# Designing a minibinder for a Belliella DUF4136 protein

The binder covers a surface of the DUF4136 domain-containing protein from Belliella where a helix exposes aromatic and aliphatic side chains, flanked by strands and charged loops. The 63-residue minibinder lays two helices across it. None of these binders has been made or assayed: all structures and binding effects are predictions.

Target sequence: MMKSTVYSIFAASILLLSSCASSKFKTNGTDPSTITELSILEPVSYIHGINKGNQSELSDSLSFYSQVLWTDVIKQNQYRLPKISKLNIDDVHESSIIAQQTVEFLDMLAVSKNIQNVPVPPMVIAALDAEQSRYGLLSVHSGFTRRKGNYTGQILKSIGIGVLTMGMYYPVPSKSNSTLFIAIVDNQTSQPVFFKTSTLMDKEPLDPKVLNKQLDKLFKGYFW

Starting binder: QRKLTPAEYYEFLYEMARPIVEYLAEQNGIELSDEELEEAIQKMVAYFSENYPANRRYRRLLQ

A model of the two together, with the target as the first chain:
Amino acid sequence: MMKSTVYSIFAASILLLSSCASSKFKTNGTDPSTITELSILEPVSYIHGINKGNQSELSDSLSFYSQVLWTDVIKQNQYRLPKISKLNIDDVHESSIIAQQTVEFLDMLAVSKNIQNVPVPPMVIAALDAEQSRYGLLSVHSGFTRRKGNYTGQILKSIGIGVLTMGMYYPVPSKSNSTLFIAIVDNQTSQPVFFKTSTLMDKEPLDPKVLNKQLDKLFKGYFW
Amino acid sequence: QRKLTPAEYYEFLYEMARPIVEYLAEQNGIELSDEELEEAIQKMVAYFSENYPANRRYRRLLQ
Repeated sequence: MMKSTVYSIFAASILLLSSCASSKFKTNGTDPSTITELSILEPVSYIHGINKGNQSELSDSLSFYSQVLWTDVIKQNQYRLPKISKLNIDDVHESSIIAQQTVEFLDMLAVSKNIQNVPVPPMVIAALDAEQSRYGLLSVHSGFTRRKGNYTGQILKSIGIGVLTMGMYYPVPSKSNSTLFIAIVDNQTSQPVFFKTSTLMDKEPLDPKVLNKQLDKLFKGYFW
Repeated sequence: QRKLTPAEYYEFLYEMARPIVEYLAEQNGIELSDEELEEAIQKMVAYFSENYPANRRYRRLLQ
């Protein structure tokens, strides 16, 4: 018997009382109505599985799934976003460098009061310029999912985890969680335009409804 | 840098999809027969194909 629920993820949970506190995005003052198109760079994802022994392992497959899900969530919200286009980078070496620069850049944005002072990575600017795109959307998705069995996958270890460089270091969390970091950059001014994070504790990082709720929170007060 | 053949691209997507289907089944407390597992993997591969067209960079990043 085929169970369609394998592909379905049920409704996100209700309440994050501490996350009801006023959240503020950071901006260089660019009016969101002037942003008519967004080029989506490939998300950088770090999804860890937590095994029964309370050890975490970075999973290549789950990280790939995160990239697909987050992209899909953005595309499904096209009706309330600027025109979305995907920026594809065919060169594997270039793509790898851009991923590293994206993580470092978002780390710096997270700790900066005035985001216009944080330099946009040169390889991101070059990629946008090559596609004649003005505004780029950068994403990092970090998450932990507690699973019943063990698994391994370690290709993404060499890129590092932005959590440590953001002044955060903590042991394996006891519960699943999902953290998204996003930024919009302007190729014309070479400036960051927008930065926001969303962390949902005790939520599955690979649940499309959780990610959709996070997207909703991330652009609240800017695009909606 | 080489483009993946269609067969190589399918194998890459299949290799990514199988652990994800197993993860989702485990998370939902669902046991799949071999036939049901294979069917679920094929559906996940189709989903990936709609969202991530073939290119070589994924193979390099996952090695």

Each design is compared with the baseline, the best binder so far. Edits are always to binder residues.

## Helix 1 and the terminal loops

What does Pro19Asn + Arg57Ile do?

Result: Computed binding goes down. Asn19 in helix 1 rests against target Ser61 as the proline does, while Ile57 in the C-terminal loop loses the arginine's glancing contact with target Asp90 and Val92. The binder shifts, and the effects of the edits cannot be separated.

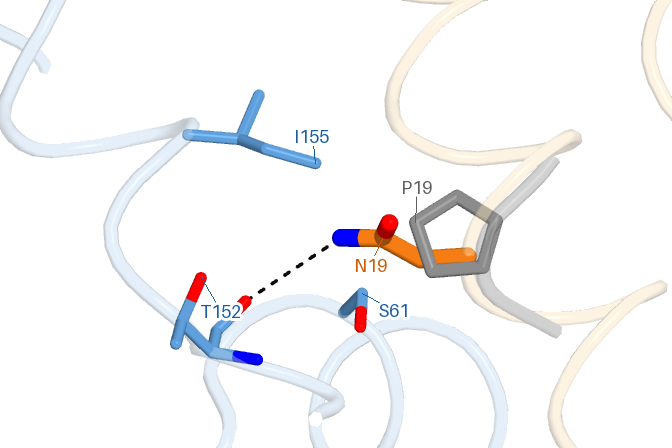
Pro19Asn, with the old side chain in gray, the new one in orange, and target Ser61, Thr152 and Ile155 in blue. In every panel, a dashed line is a polar contact in that particular model; the discussion ignores those that don't recur across predictions.

How does Phe12Tyr + Leu13Val fare?

Result: The pair lowers computed binding. Both original helix 1 residues lie against target Phe64, and neither replacement holds a steady contact. The binder moves and loses hydrogen bonds to target Asp72 and Lys75. An added hydroxyl and a shorter side chain may together cover the nonpolar ring less well.

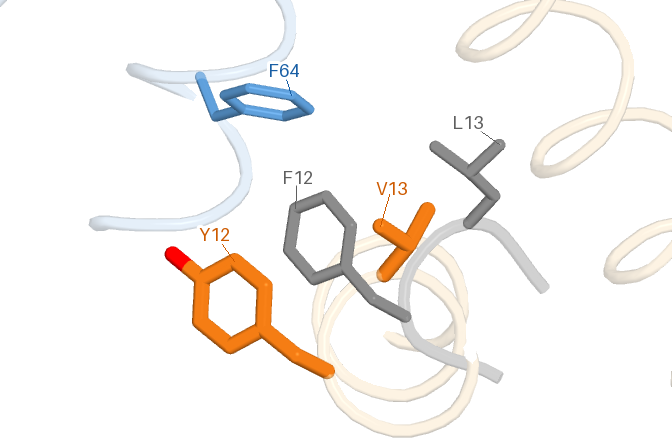
Phe12Tyr + Leu13Val with target Phe64.

What follows from Leu24Tyr?

Result: Computed binding stays about level, and the edit is not kept. The leucine touches target Tyr65, whereas the tyrosine reaches target Leu62 and Leu206 and hydrogen-bonds to Thr145. In the shifted complex, binder Tyr23 loses its hydrogen bonds and its contact with Leu206, so gains and losses may cancel.

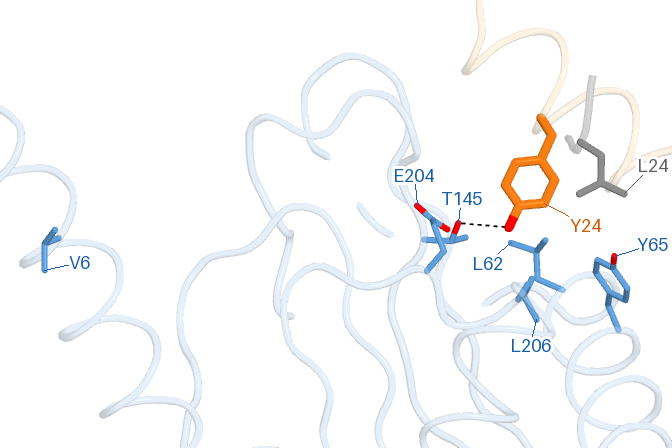
Leu24Tyr among target Leu62, Tyr65, Thr145, Glu204 and Leu206.

What about Gln27Tyr?

Result: Computed binding falls sharply. The glutamine in helix 1 hydrogen-bonds to target Thr145 and the backbone of Arg146. With tyrosine, the binder cannot be placed reliably, perhaps because a rigid ring does not fit where the slim amide does.

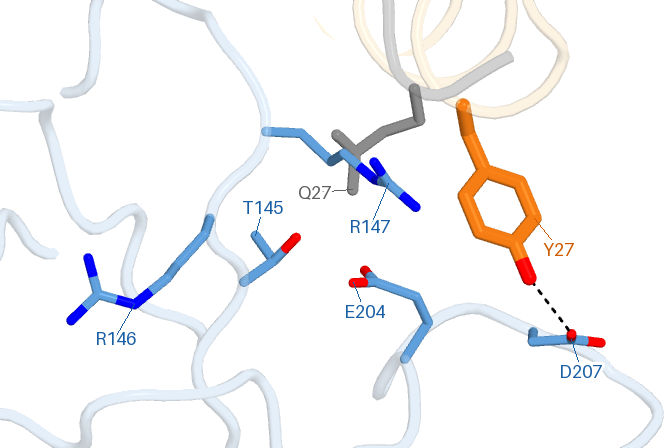
Gln27Tyr near target Thr145, Arg146, Arg147, Glu204 and Asp207.

How does Glu26Leu compare?

Result: This design's computed binding goes down. The glutamate forms a salt bridge with target Arg147 and a hydrogen bond to the Lys148 backbone, while leucine only grazes Lys148. A nonpolar side chain seems poorly suited to this positively charged loop.

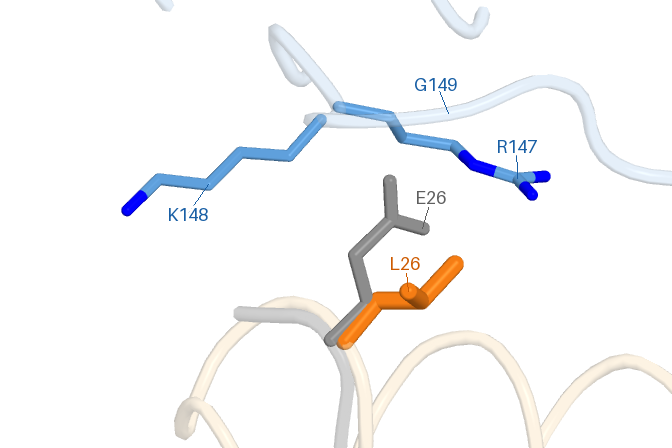
Glu26Leu beside target Arg147, Lys148 and Gly149.

What does Lys3Leu change?

Result: Computed binding goes up, and this design becomes the baseline. Neither residue in this N-terminal loop position holds a steady target contact. Elsewhere, binder Glu26 gains contact with target Gly149, and binder Gln27 a hydrogen bond to the target Lys148 backbone, but nothing at the edited site explains the rise.

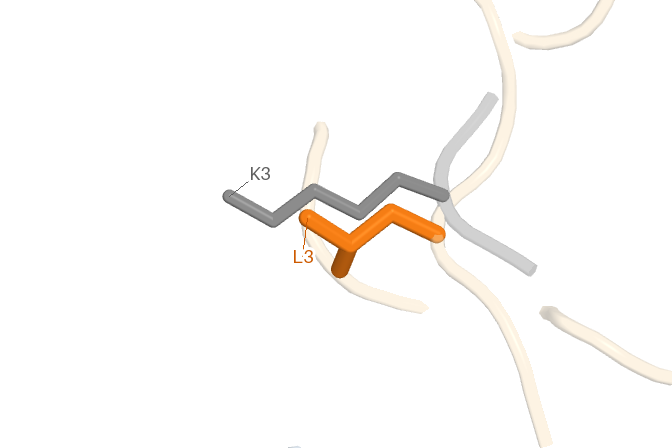
Lys3Leu, with no target residue close enough to draw.

## The helices facing the target's hydrophobic patch

What happens with Asn51Phe + Tyr52Ile?

Result: Together they raise computed binding, and both join the baseline. At the end of helix 2, Phe51 gives up the asparagine's hydrogen bond to target Lys75, keeps the backbone hydrogen bond to Lys86, and spreads from Val68 onto Thr71 and Asp72. Ile52, in the following loop, touches target Phe64 as the tyrosine does. Broader coverage of the target helix may help, though neither edit is tried alone.

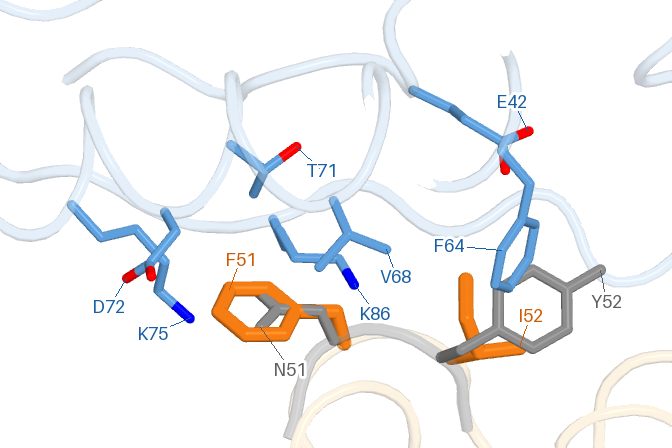
Asn51Phe + Tyr52Ile with target Phe64, Val68, Thr71, Asp72, Lys75 and Lys86.

How does Tyr47Phe fare?

Result: Computed binding drops. The ring on helix 2 still lies against target Val68 and Asp72 and adds Leu69, but it has no hydroxyl to hydrogen-bond to Asp72. That bond appears to be worth more than the added packing.

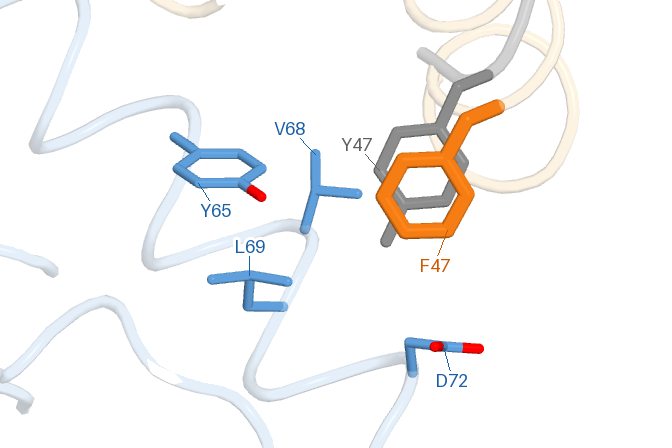
Tyr47Phe beside target Tyr65, Val68, Leu69 and Asp72.

What does Phe12Leu + Ile20Leu do?

Result: Computed binding goes far down. In the baseline, binder Phe12 meets target Phe64, and binder Ile20 meets target Ser61 and Tyr65. The edited binder has no dependable placement. Both replacements are hydrophobic, so shape probably matters, but either edit or both could be responsible.

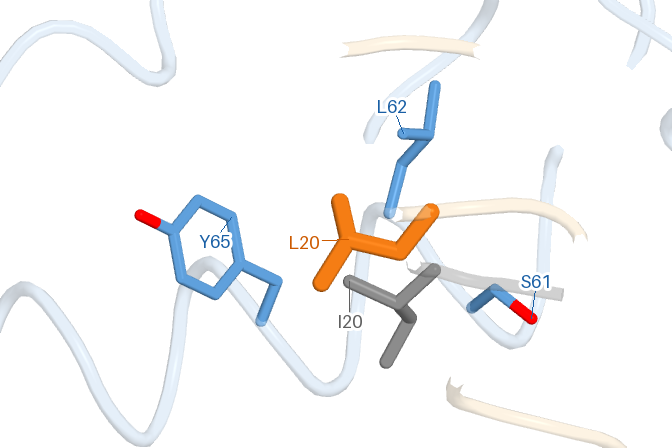
Ile20Leu with target Ser61, Leu62 and Tyr65.

What about Ile20Val?

Result: Computed binding rises, and Val20 enters the baseline. Valine keeps the isoleucine's contacts with target Ser61 and Tyr65, while binder Glu26 gains contact with target Lys148 and a hydrogen bond to the Gly149 backbone. A smaller side chain that is still beta-branched may let helix 1 settle more snugly.

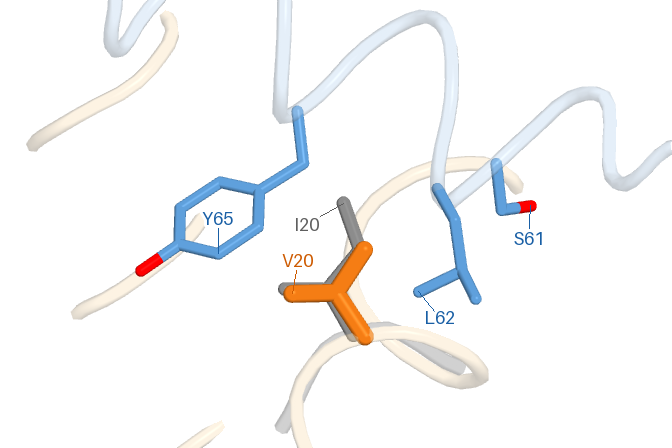
Ile20Val with target Ser61, Leu62 and Tyr65.

## The charged edges of the site

What follows from Glu26Asp + Arg59Leu?

Result: The pair sends computed binding down. Asp26 only brushes target Lys148, losing the glutamate's salt bridge and hydrogen bonds. In the C-terminal loop, Leu59 trades the arginine's hydrogen bond and packing with target His93 for a faint touch on Val92. The binder shifts, and neighboring loop residues lose contacts too.

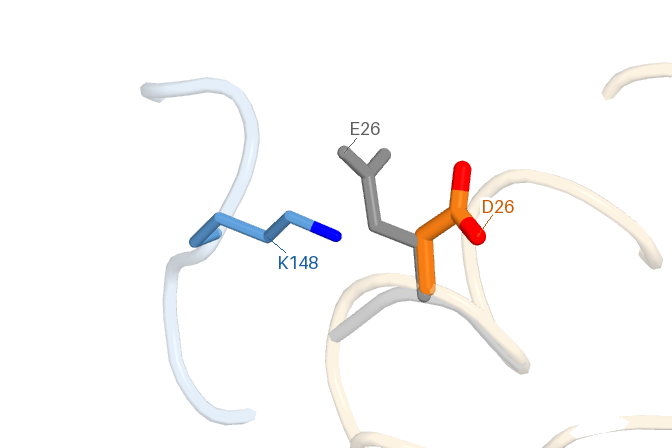
Glu26Asp near target Lys148, with the old binder laid onto the new pose.

How does Glu26Asp fare alone?

Result: Computed binding is essentially unchanged, and the baseline keeps Glu26. The binder shifts, and the shorter acid merely skims target Arg147, Lys148, Gly149 and Tyr151, all of which glutamate engages. Given the drop with leucine, negative charge here may matter more than the particular bonds. The preceding loss therefore points to Arg59Leu, alone or in combination.

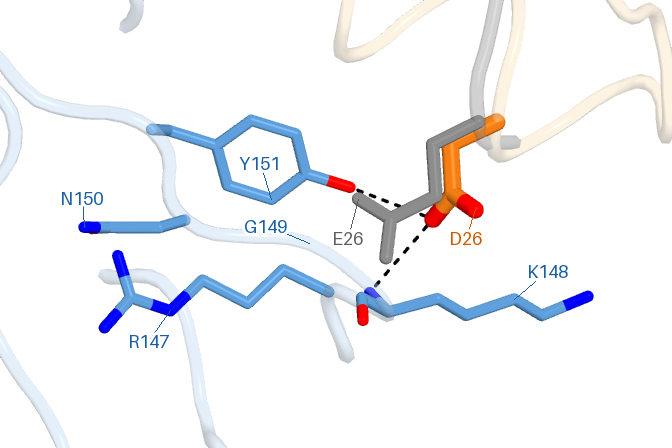
Glu26Asp beside the target loop from Arg147 to Tyr151.

What does Arg57His do?

Result: Computed binding holds about steady, so Arg57 stays. In the baseline, its backbone hydrogen-bonds to the backbones of target Asp90 and Val92, while histidine hardly reaches Asp90. These bonds seem dispensable here.

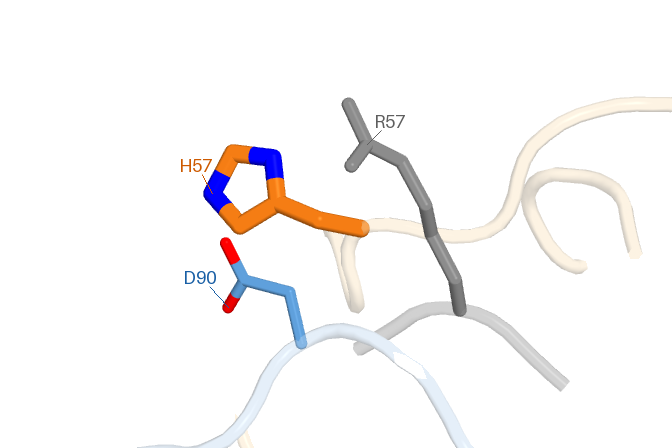
Arg57His near target Asp90.

## Across the helical face and its rim

What happens with Leu24Glu?

Result: There is little change in computed binding, and Leu24 remains. Glutamate replaces the leucine's packing against target Tyr65 with a hydrogen bond to it. With tyrosine also tolerated, this position appears to accept varied chemistry.

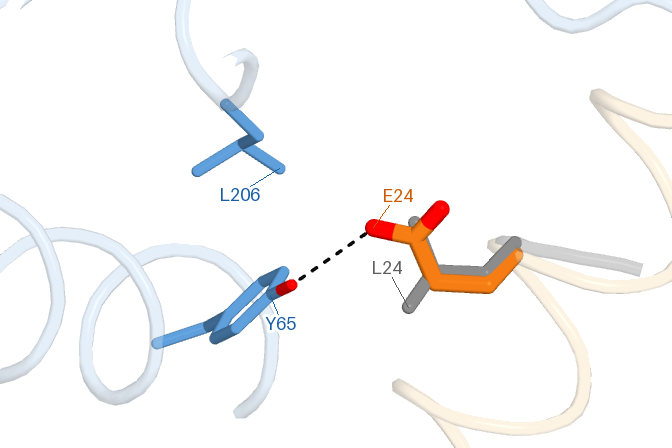
Leu24Glu with target Tyr65 and Leu206.

How does Tyr23Asn compare?

Result: Computed binding drops steeply. The tyrosine on helix 1 nestles among target Leu62, Thr145, Arg147 and Leu206 and hydrogen-bonds to Thr145 and Glu204. Asparagine retains only the Leu62 contact, and is probably too short to fill the space or reach the polar partners.

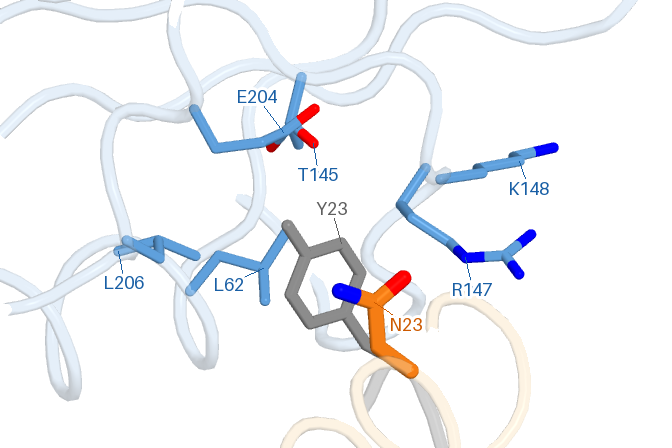
Tyr23Asn among target Leu62, Thr145, Arg147, Lys148, Glu204 and Leu206.

What about Tyr47Pro?

Result: A large fall in computed binding follows, and the binder's placement becomes uncertain. Proline removes both the ring that rests on target Val68 and the hydroxyl that bonds to Asp72. Lacking a backbone amide hydrogen, it may also distort helix 2, which would explain a greater loss than with phenylalanine.

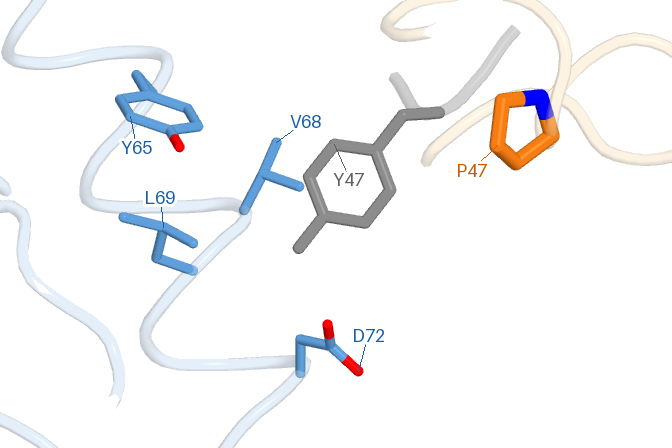
Tyr47Pro laid onto the earlier design's pose, with target Tyr65, Val68, Leu69 and Asp72.

What does Glu26Asp + Arg56Ala do?

Result: Computed binding remains about the same, and neither edit is kept. The binder shifts, leaving Asp26 only lightly touching target Arg147. Ala56 loses the arginine's salt bridge to target Glu42, its packing on Asp90 and its hydrogen bond to Ser95. The contacts do not explain why this costs so little.

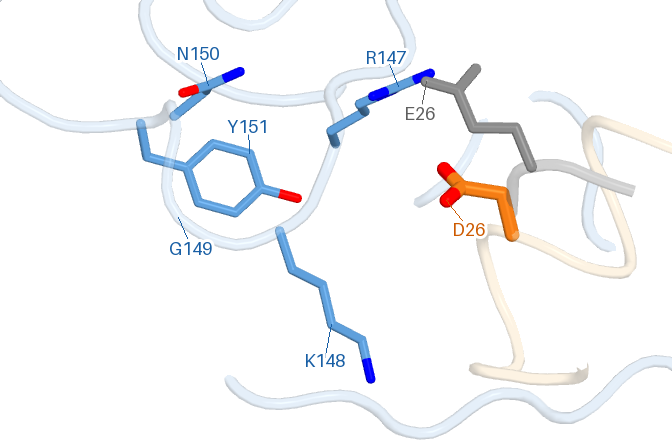
Glu26Asp with target Arg147, Lys148, Gly149, Asn150 and Tyr151.

## The whole interface

The best design carries Lys3Leu + Ile20Val + Asn51Phe + Tyr52Ile. Its computed binding is far above that of the starting binder, and its interface is predicted with confidence.

Final binder: QRLLTPAEYYEFLYEMARPVVEYLAEQNGIELSDEELEEAIQKMVAYFSEFIPANRRYRRLLQ

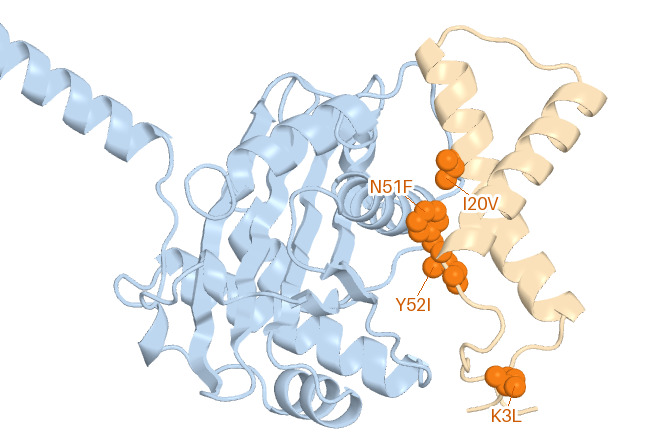
The final complex, with the target in pale blue, the binder in pale orange and side chains that differ from the start as orange spheres.

The predictions favor hydrophobic cover over target Phe64, Tyr65 and Val68, supplied here by binder Phe12, Met16, Val20, Met44 and Phe48, along with the Phe51 and Ile52 pair. They favor tyrosines at binder positions 23 and 47, where a ring can pack while its hydroxyl reaches a target acid. Beside the target's basic loop, they prefer glutamine at binder position 27 and either acidic residue at 26. Binder Arg59 seems worth keeping, Leu3 helps for unclear reasons, and positions 24, 56 and 57 tolerate some change.

The predictions argue against shrinking Tyr23, removing the Tyr47 hydroxyl or putting proline there, and placing leucine at 26 or tyrosine at 27. They also suggest caution at binder positions 12, 13 and 19, and with leucine at 20, although those losses all come from paired edits.